Biochemist: Which surface of the target does this nanobody cover? The target is an Asp23/Gls24 family envelope stress response protein from Chloroflexota, possibly just one domain of it.

Target sequence: MSQALSGRITIAPQVLTTVVAQTALAMEGVRGLGARPSHITGARGRKAVAAGVEAVVADNTVTISLIVDVAPGVNMMALAAALQQEIAHNIEHILGMQVARVDVTIGDVVFP

Starting nanobody: EVQLVESGGGLVQAGGSLRLSCVASGITIENNVMAWYRQPPGNERDWVATIVQEHRNYADSVKGRFTVSRDNAKNTLYLQMNSLEPEDTATYYCWDLASRIWGQGTLVTVSS

The two are predicted to dock like this:
Amino acid sequence: MSQALSGRITIAPQVLTTVVAQTALAMEGVRGLGARPSHITGARGRKAVAAGVEAVVADNTVTISLIVDVAPGVNMMALAAALQQEIAHNIEHILGMQVARVDVTIGDVVFP
Amino acid sequence: EVQLVESGGGLVQAGGSLRLSCVASGITIENNVMAWYRQPPGNERDWVATIVQEHRNYADSVKGRFTVSRDNAKNTLYLQMNSLEPEDTATYYCWDLASRIWGQGTLVTVSS
């Protein structure tokens, strides 16, 4: 298998955004992903935008941006840091890609 | 309650084949990011394979020999293991990203 030569779509962009989205939505305190555009600048590579997640992939390296809607009363900074860690961990361990950056924006507070 | 139950492990000679099953209950796995991991004796748990919808990704050590698949009607994830080597000896675990649930594991022993 020529994984090293897969400049073509061996890891489809929607796989990446799905992993990120499911990671975020499984976190306690996350109520949803914002649909508002997130704009990654300065990164070269193929872009994917789905389900509130933007990803740019270049040379097996990924930059992620997402907007999360949160429950009332959460510690937003702690949640954002936990999201960064979990997203990077899952991309690295499940997909075998390197993570350059995970940008988390807190969007709306969603009440029951 | 979410449960994942692995089965199909056992003793097999090198070069042989084995098919593992992971039956899910309490969730529908069709759209979930699901993975197989393995823990060799005395070592850390290593990623083996991931499935997201129709996309599959594999660790380099198993590419070309292992195949992950899923039967949505049976709510079951499979790992087909061919050309087994002694280094494949491990407890194999099924994992669901959305629920963060692991199965109990099924032991695979490959003898030379």

Structural biologist: A mostly helical patch. The target's Val15, Val19, Ile94 and Leu95 offer nonpolar surface, Thr18 and Gln22 are polar, and Glu86 is acidic. Numbering is sequential along each chain, rather than by an antibody scheme. All structures here are computer models, and every effect on binding is predicted from them, not measured.

Biochemist: The starting nanobody is our template, then. What does V33F do in CDR1?

Structural biologist: Predicted binding is much weaker. The binder's Val33 rests against the target's Thr18, Val19 and Gln22, and its backbone hydrogen-bonds to Gln22. With phenylalanine there is no reliable pose, so the ring may fit poorly among these particular neighbors. The template stays.

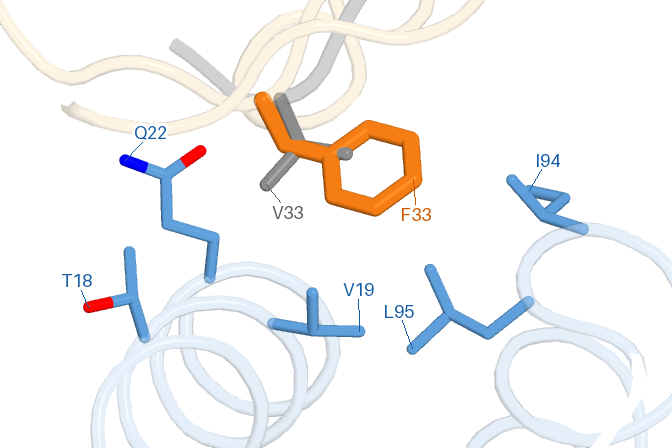
V33F near the target's Thr18, Val19 and Gln22, with the old side chain gray, the new one orange and target residues blue. Here and below, any dashes link polar atoms that lie close in one sampled model; the text goes by what most predictions agree on, which may be fewer bonds.

Biochemist: And N57T/L97W/R100K, spanning CDR2 and CDR3?

Structural biologist: Again, far weaker predicted binding. In the template, Asn57 hydrogen-bonds to the backbone of the target's Leu95, Leu97 lies against its Val19 and Gln22, and Arg100 touches its Ala26 and forms a salt bridge with Glu86. The variant cannot be placed with confidence, and no single replacement can be blamed.

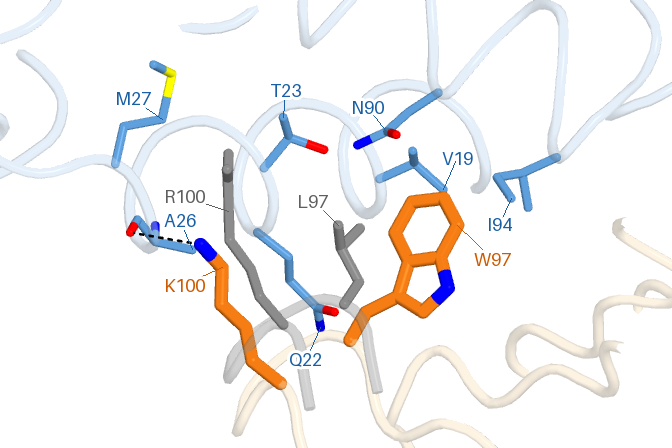
L97W/R100K with the target's Val19, Gln22 and Ala26.

Biochemist: What about T50I/L97M/R100H?

Structural biologist: That is predicted to bind more weakly. The binder's Thr50, in CDR2, normally touches the target's Ile94. Isoleucine and methionine offer nonpolar surface, while histidine is shorter than arginine and mostly uncharged. With the pose uncertain, their effects cannot be separated.

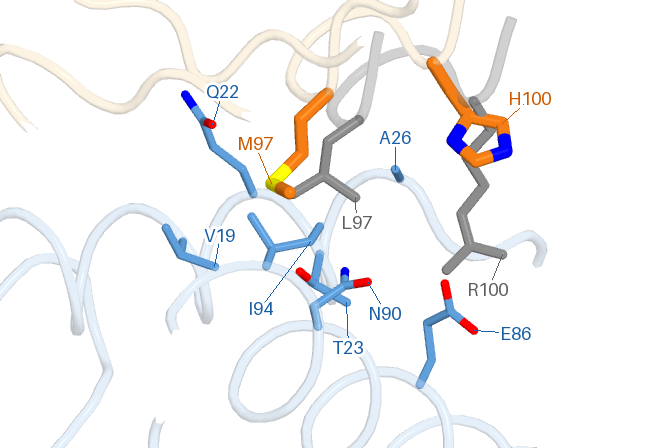
L97M/R100H with the target's Val19, Gln22 and Glu86.

Biochemist: How does N32L/V52F/H55Q fare, in CDR1 and CDR2?

Structural biologist: Predicted binding weakens sharply. The template's Asn32 only grazes the target's Gln22, but Val52 nestles against Val15, Thr18 and Val19, and His55 covers Ala12 and Val15. A ring at binder position 52 might crowd the helix, though no dependable pose emerges to show it. The starting design remains the template.

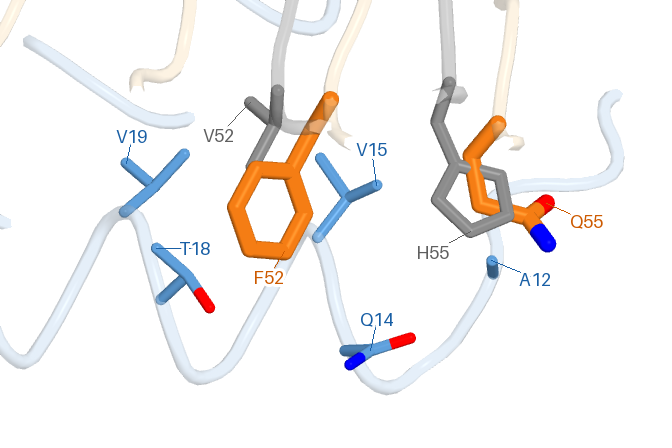
V52F/H55Q with the target's Ala12, Val15, Thr18 and Val19.

Biochemist: The next round is V33F/T50W/Q53H. What happens?

Structural biologist: Predicted binding is much stronger, and this becomes the template. The binder's Phe33 contacts the target's Val19 and Ile94 and keeps the backbone hydrogen bond to Gln22. Trp50 reaches the target's Val15 and Leu95, where threonine touched Ile94. The binder's Gln53 had no steady contact, whereas His53 lies against Gln14 and Thr18 and hydrogen-bonds to Thr18. The target's Gln22 also loses its hydrogen bond with the binder's Asn31 backbone and gains one with Asn32.

Since V33F alone did poorly, the ring's fit seems to depend on its companions. The aromatic side chains may cover the nonpolar patch jointly, but this round cannot divide the credit.

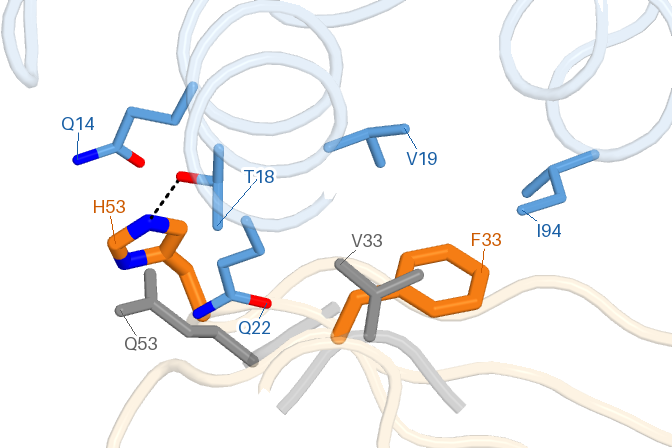
V33F/Q53H with the target's Gln14, Thr18, Val19, Gln22 and Ile94.

Biochemist: On that template, what does R100T do?

Structural biologist: Predicted binding is essentially unchanged. The binder's Arg100 hydrogen-bonds to the backbone of the target's Thr23, touches Ala26 and pairs with Glu86, while threonine merely brushes Ala26. The salt bridge therefore looks dispensable, perhaps because water competes for such charges. The template keeps arginine.

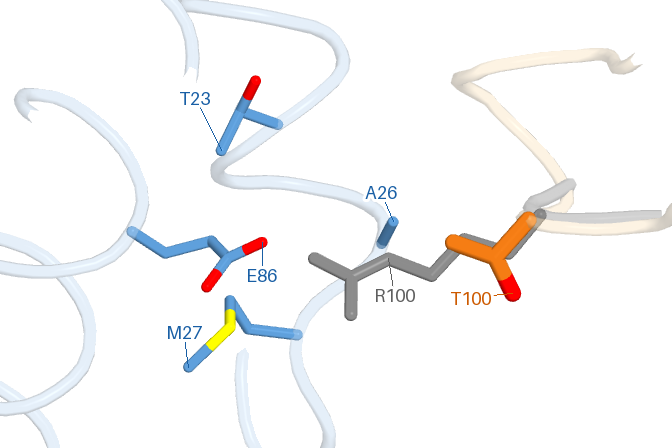
R100T with the target's Thr23, Ala26 and Glu86.

Biochemist: And R100L?

Structural biologist: Leucine gives far weaker predicted binding, with no trustworthy pose. Losing arginine's polar contacts cannot be the whole reason, since threonine loses them too. A bulkier nonpolar group may suit this spot poorly, but the contacts do not settle it.

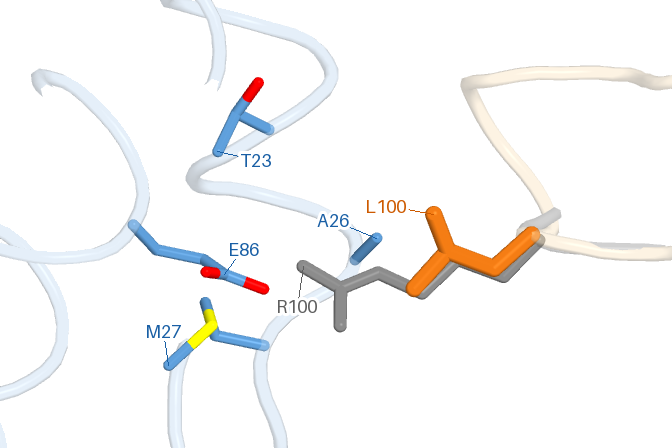
R100L laid onto the earlier design's pose, beside the target's Thr23, Ala26 and Glu86.

Biochemist: What about L97F, also in CDR3?

Structural biologist: Much weaker binding is predicted. The binder's Leu97 fits against the target's Val19 and Gln22, and with phenylalanine the docking becomes uncertain. Both are hydrophobic, so the broad, rigid ring may simply be the wrong shape.

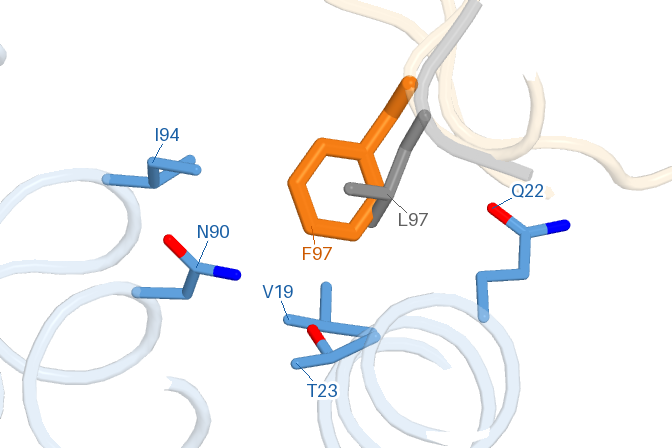
L97F with the target's Val19, Gln22 and Ile94.

Biochemist: How does R100E turn out?

Structural biologist: It greatly weakens predicted binding. The binder's Glu100 still touches the target's Ala26, but it puts a negative charge near Glu86, where arginine made a salt bridge. Repulsion is the likely cost: giving up an attraction can be tolerable when reversing the charge is not.

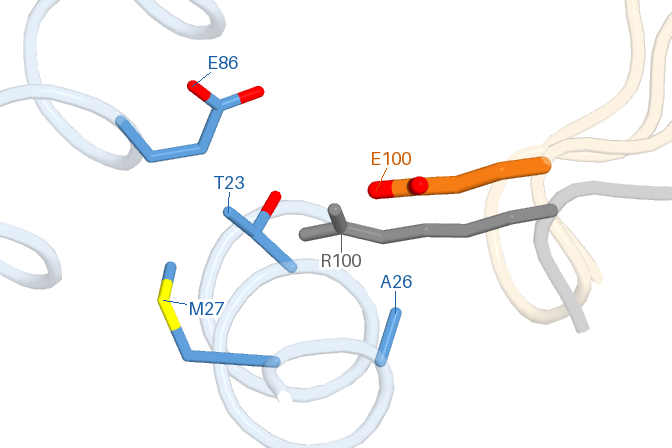
R100E with the target's Ala26 and Glu86.

Biochemist: And L97V?

Structural biologist: Predicted binding is far weaker, and the pose is unresolved. Valine is shorter and branches nearer the backbone, so it may fall short of the target's Val19 and Gln22. With both a larger and a smaller side chain doing poorly, leucine's shape appears to matter.

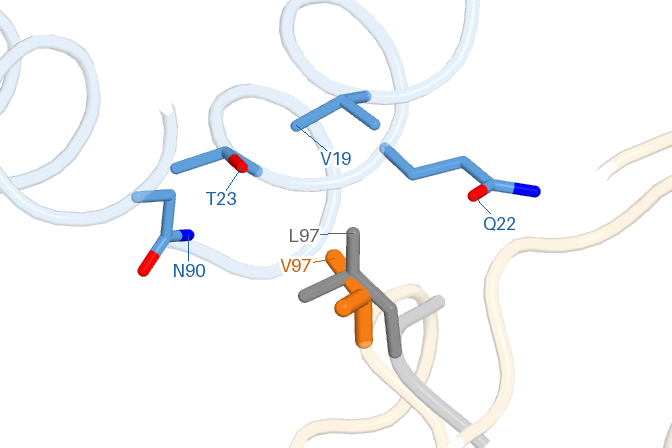
L97V with the target's Val19 and Gln22.

Biochemist: What does F33K/L97F/A98K do?

Structural biologist: It leaves predicted binding much weaker. Lysines replace the binder's Phe33, which covers the target's Val19 and Ile94, and Ala98, which touches Gln22. Burying a charge against nonpolar residues is generally costly, but no convincing pose is available, and L97F is already damaging alone.

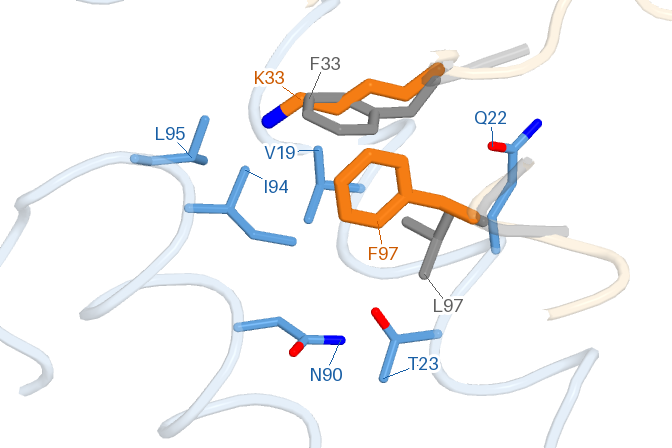
F33K/L97F laid onto the earlier design's pose, near the target's Val19, Gln22 and Ile94.

Biochemist: Then N32A/L97F/R100S?

Structural biologist: The prediction is again for far weaker binding, without a settled pose. Alanine lacks the amide with which the binder's Asn32 can hydrogen-bond to the target's Gln22, and serine lacks arginine's charge and reach. L97F could account for the loss, so we learn little about the other replacements.

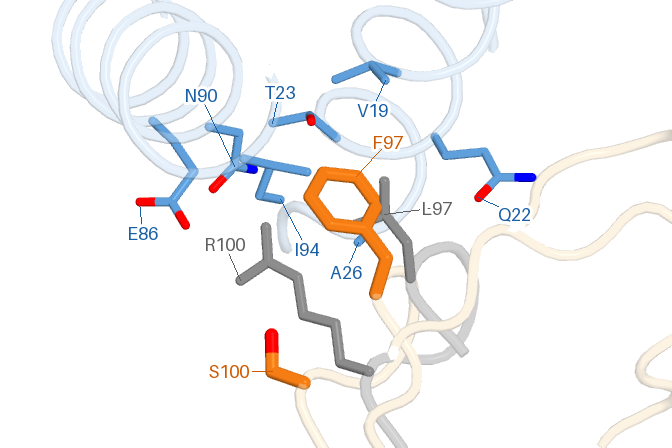
L97F/R100S with the target's Val19, Gln22, Ala26 and Glu86.

Biochemist: And F33A/V52Y/L97F?

Structural biologist: Predicted binding drops steeply. Alanine removes the ring facing the target's Val19 and Ile94, and tyrosine adds bulk where the binder's Val52 meets Val15 and Thr18. The placement is unreliable, and L97F again obscures the cause. None of these replacements is kept.

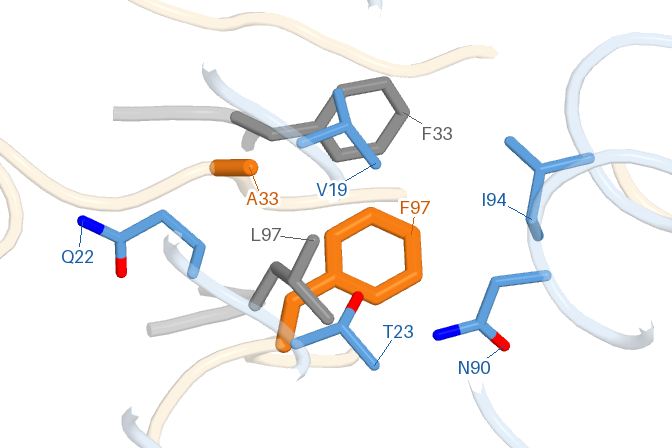
F33A/L97F with the target's Val19, Gln22 and Ile94.

Biochemist: What happens with N32G?

Structural biologist: Binding is predicted to be stronger, and Gly32 joins the template. The binder's Asn32 touched and hydrogen-bonded to the target's Gln22, whereas glycine hardly reaches it, so the contacts do not explain the gain. Glycine's backbone freedom might let CDR1 settle more comfortably.

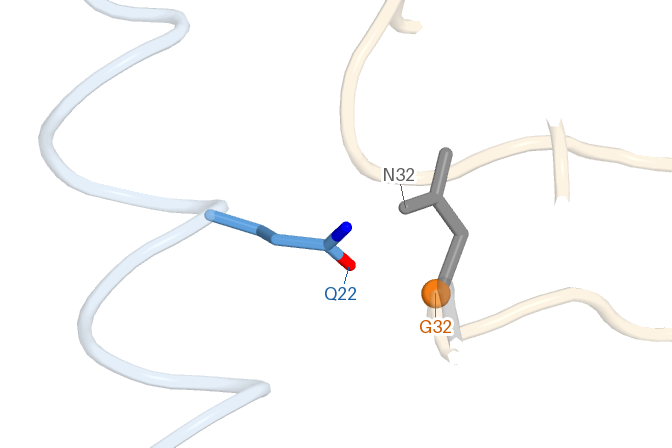
N32G beside the target's Gln22.

Biochemist: How about H53S, in CDR2?

Structural biologist: Serine weakens predicted binding. It hydrogen-bonds to the target's Gln14, but gives up histidine's packing against Gln14 and Thr18 and its hydrogen bond to Thr18. The ring probably helps by supplying both surface and a polar partner, so His53 stays.

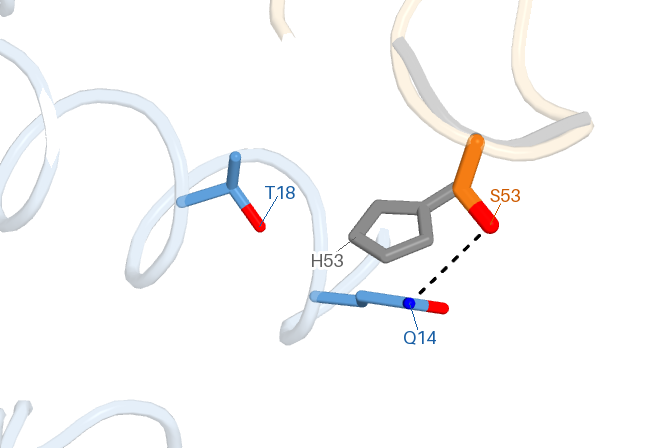
H53S with the target's Gln14 and Thr18.

Biochemist: And F33H?

Structural biologist: Predicted binding is much weaker, with no clear pose. Histidine retains a ring but is smaller and more polar than phenylalanine, which plausibly makes it a poor partner for the target's Val19 and Ile94.

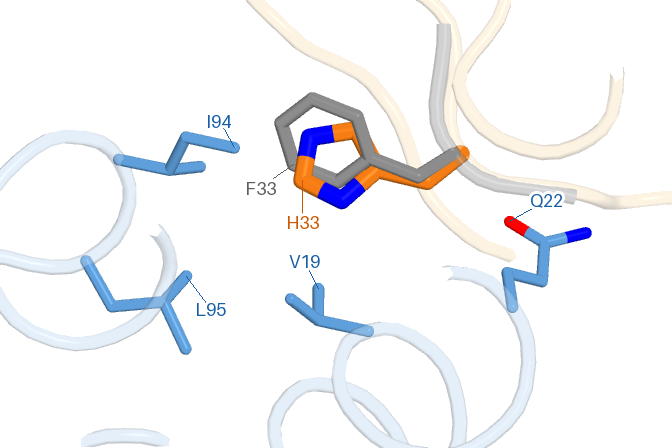
F33H laid onto the earlier design's pose, near the target's Val19, Gln22 and Ile94.

Biochemist: What does N31T/G32F/H55F give?

Structural biologist: Far weaker predicted binding. The binder's Thr31 skims the target's Thr18, as asparagine did. Phe32 presses against Gln22, and Phe55 adds Gln14 to histidine's contacts with Ala12 and Val15. The added contact does not explain the loss. Giving up glycine's flexibility may contribute, but the replacements are not isolated.

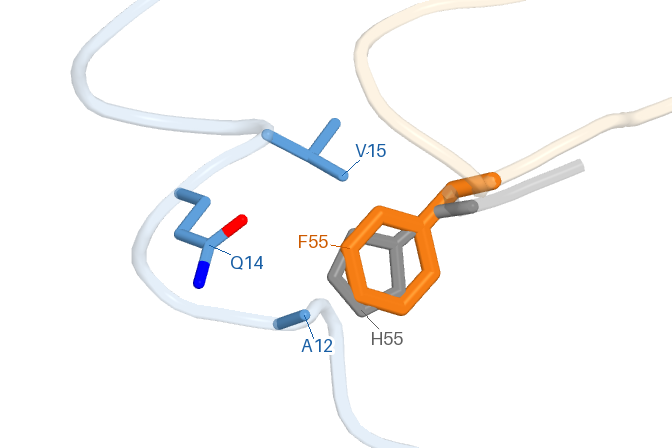
H55F with the target's Ala12, Gln14 and Val15.

Biochemist: Which design is best overall?

Structural biologist: The template carrying N32G/V33F/T50W/Q53H. It has a confidently modelled interface and much stronger predicted binding than the start.

Final nanobody: EVQLVESGGGLVQAGGSLRLSCVASGITIENGFMAWYRQPPGNERDWVAWIVHEHRNYADSVKGRFTVSRDNAKNTLYLQMNSLEPEDTATYYCWDLASRIWGQGTLVTVSS

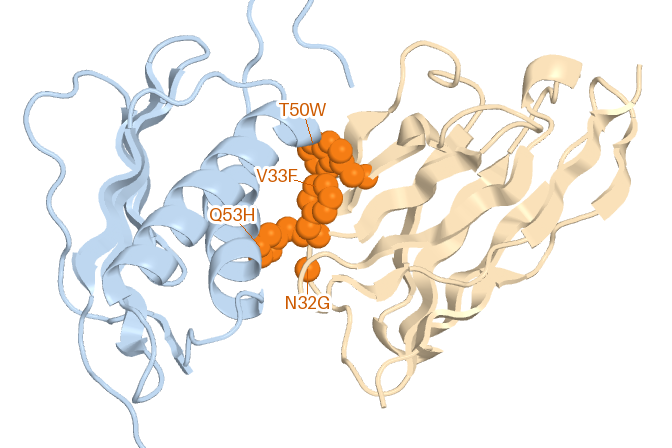
The final complex, with the target pale blue, the binder pale orange and side chains that differ from the start shown as orange spheres.

Biochemist: So what does this target want from a binder?

Structural biologist: The predictions favor well-fitted hydrophobic cover over the target's Val15, Val19, Ile94 and Leu95. The binder's Phe33 and Trp50 supply it, introduced together with His53, and Trp50 also hydrogen-bonds to the backbone of the target's Ile94 in the final model. The binder's Val52, His55 and Trp95 extend that cover, though none is tested alone. At binder position 97, leucine is favored against the target's Val19 and Gln22.

For the polar residues, the predictions favor the binder's His53 against the target's Thr18, a backbone hydrogen bond from binder position 33 to Gln22, and glycine at 32. Binder position 100 accepts arginine or threonine, and the final model shows no steady salt bridge there.

They disfavor glutamate or leucine at binder position 100, phenylalanine or valine at 97, serine at 53, histidine at 33, and Phe33 without its accompanying replacements.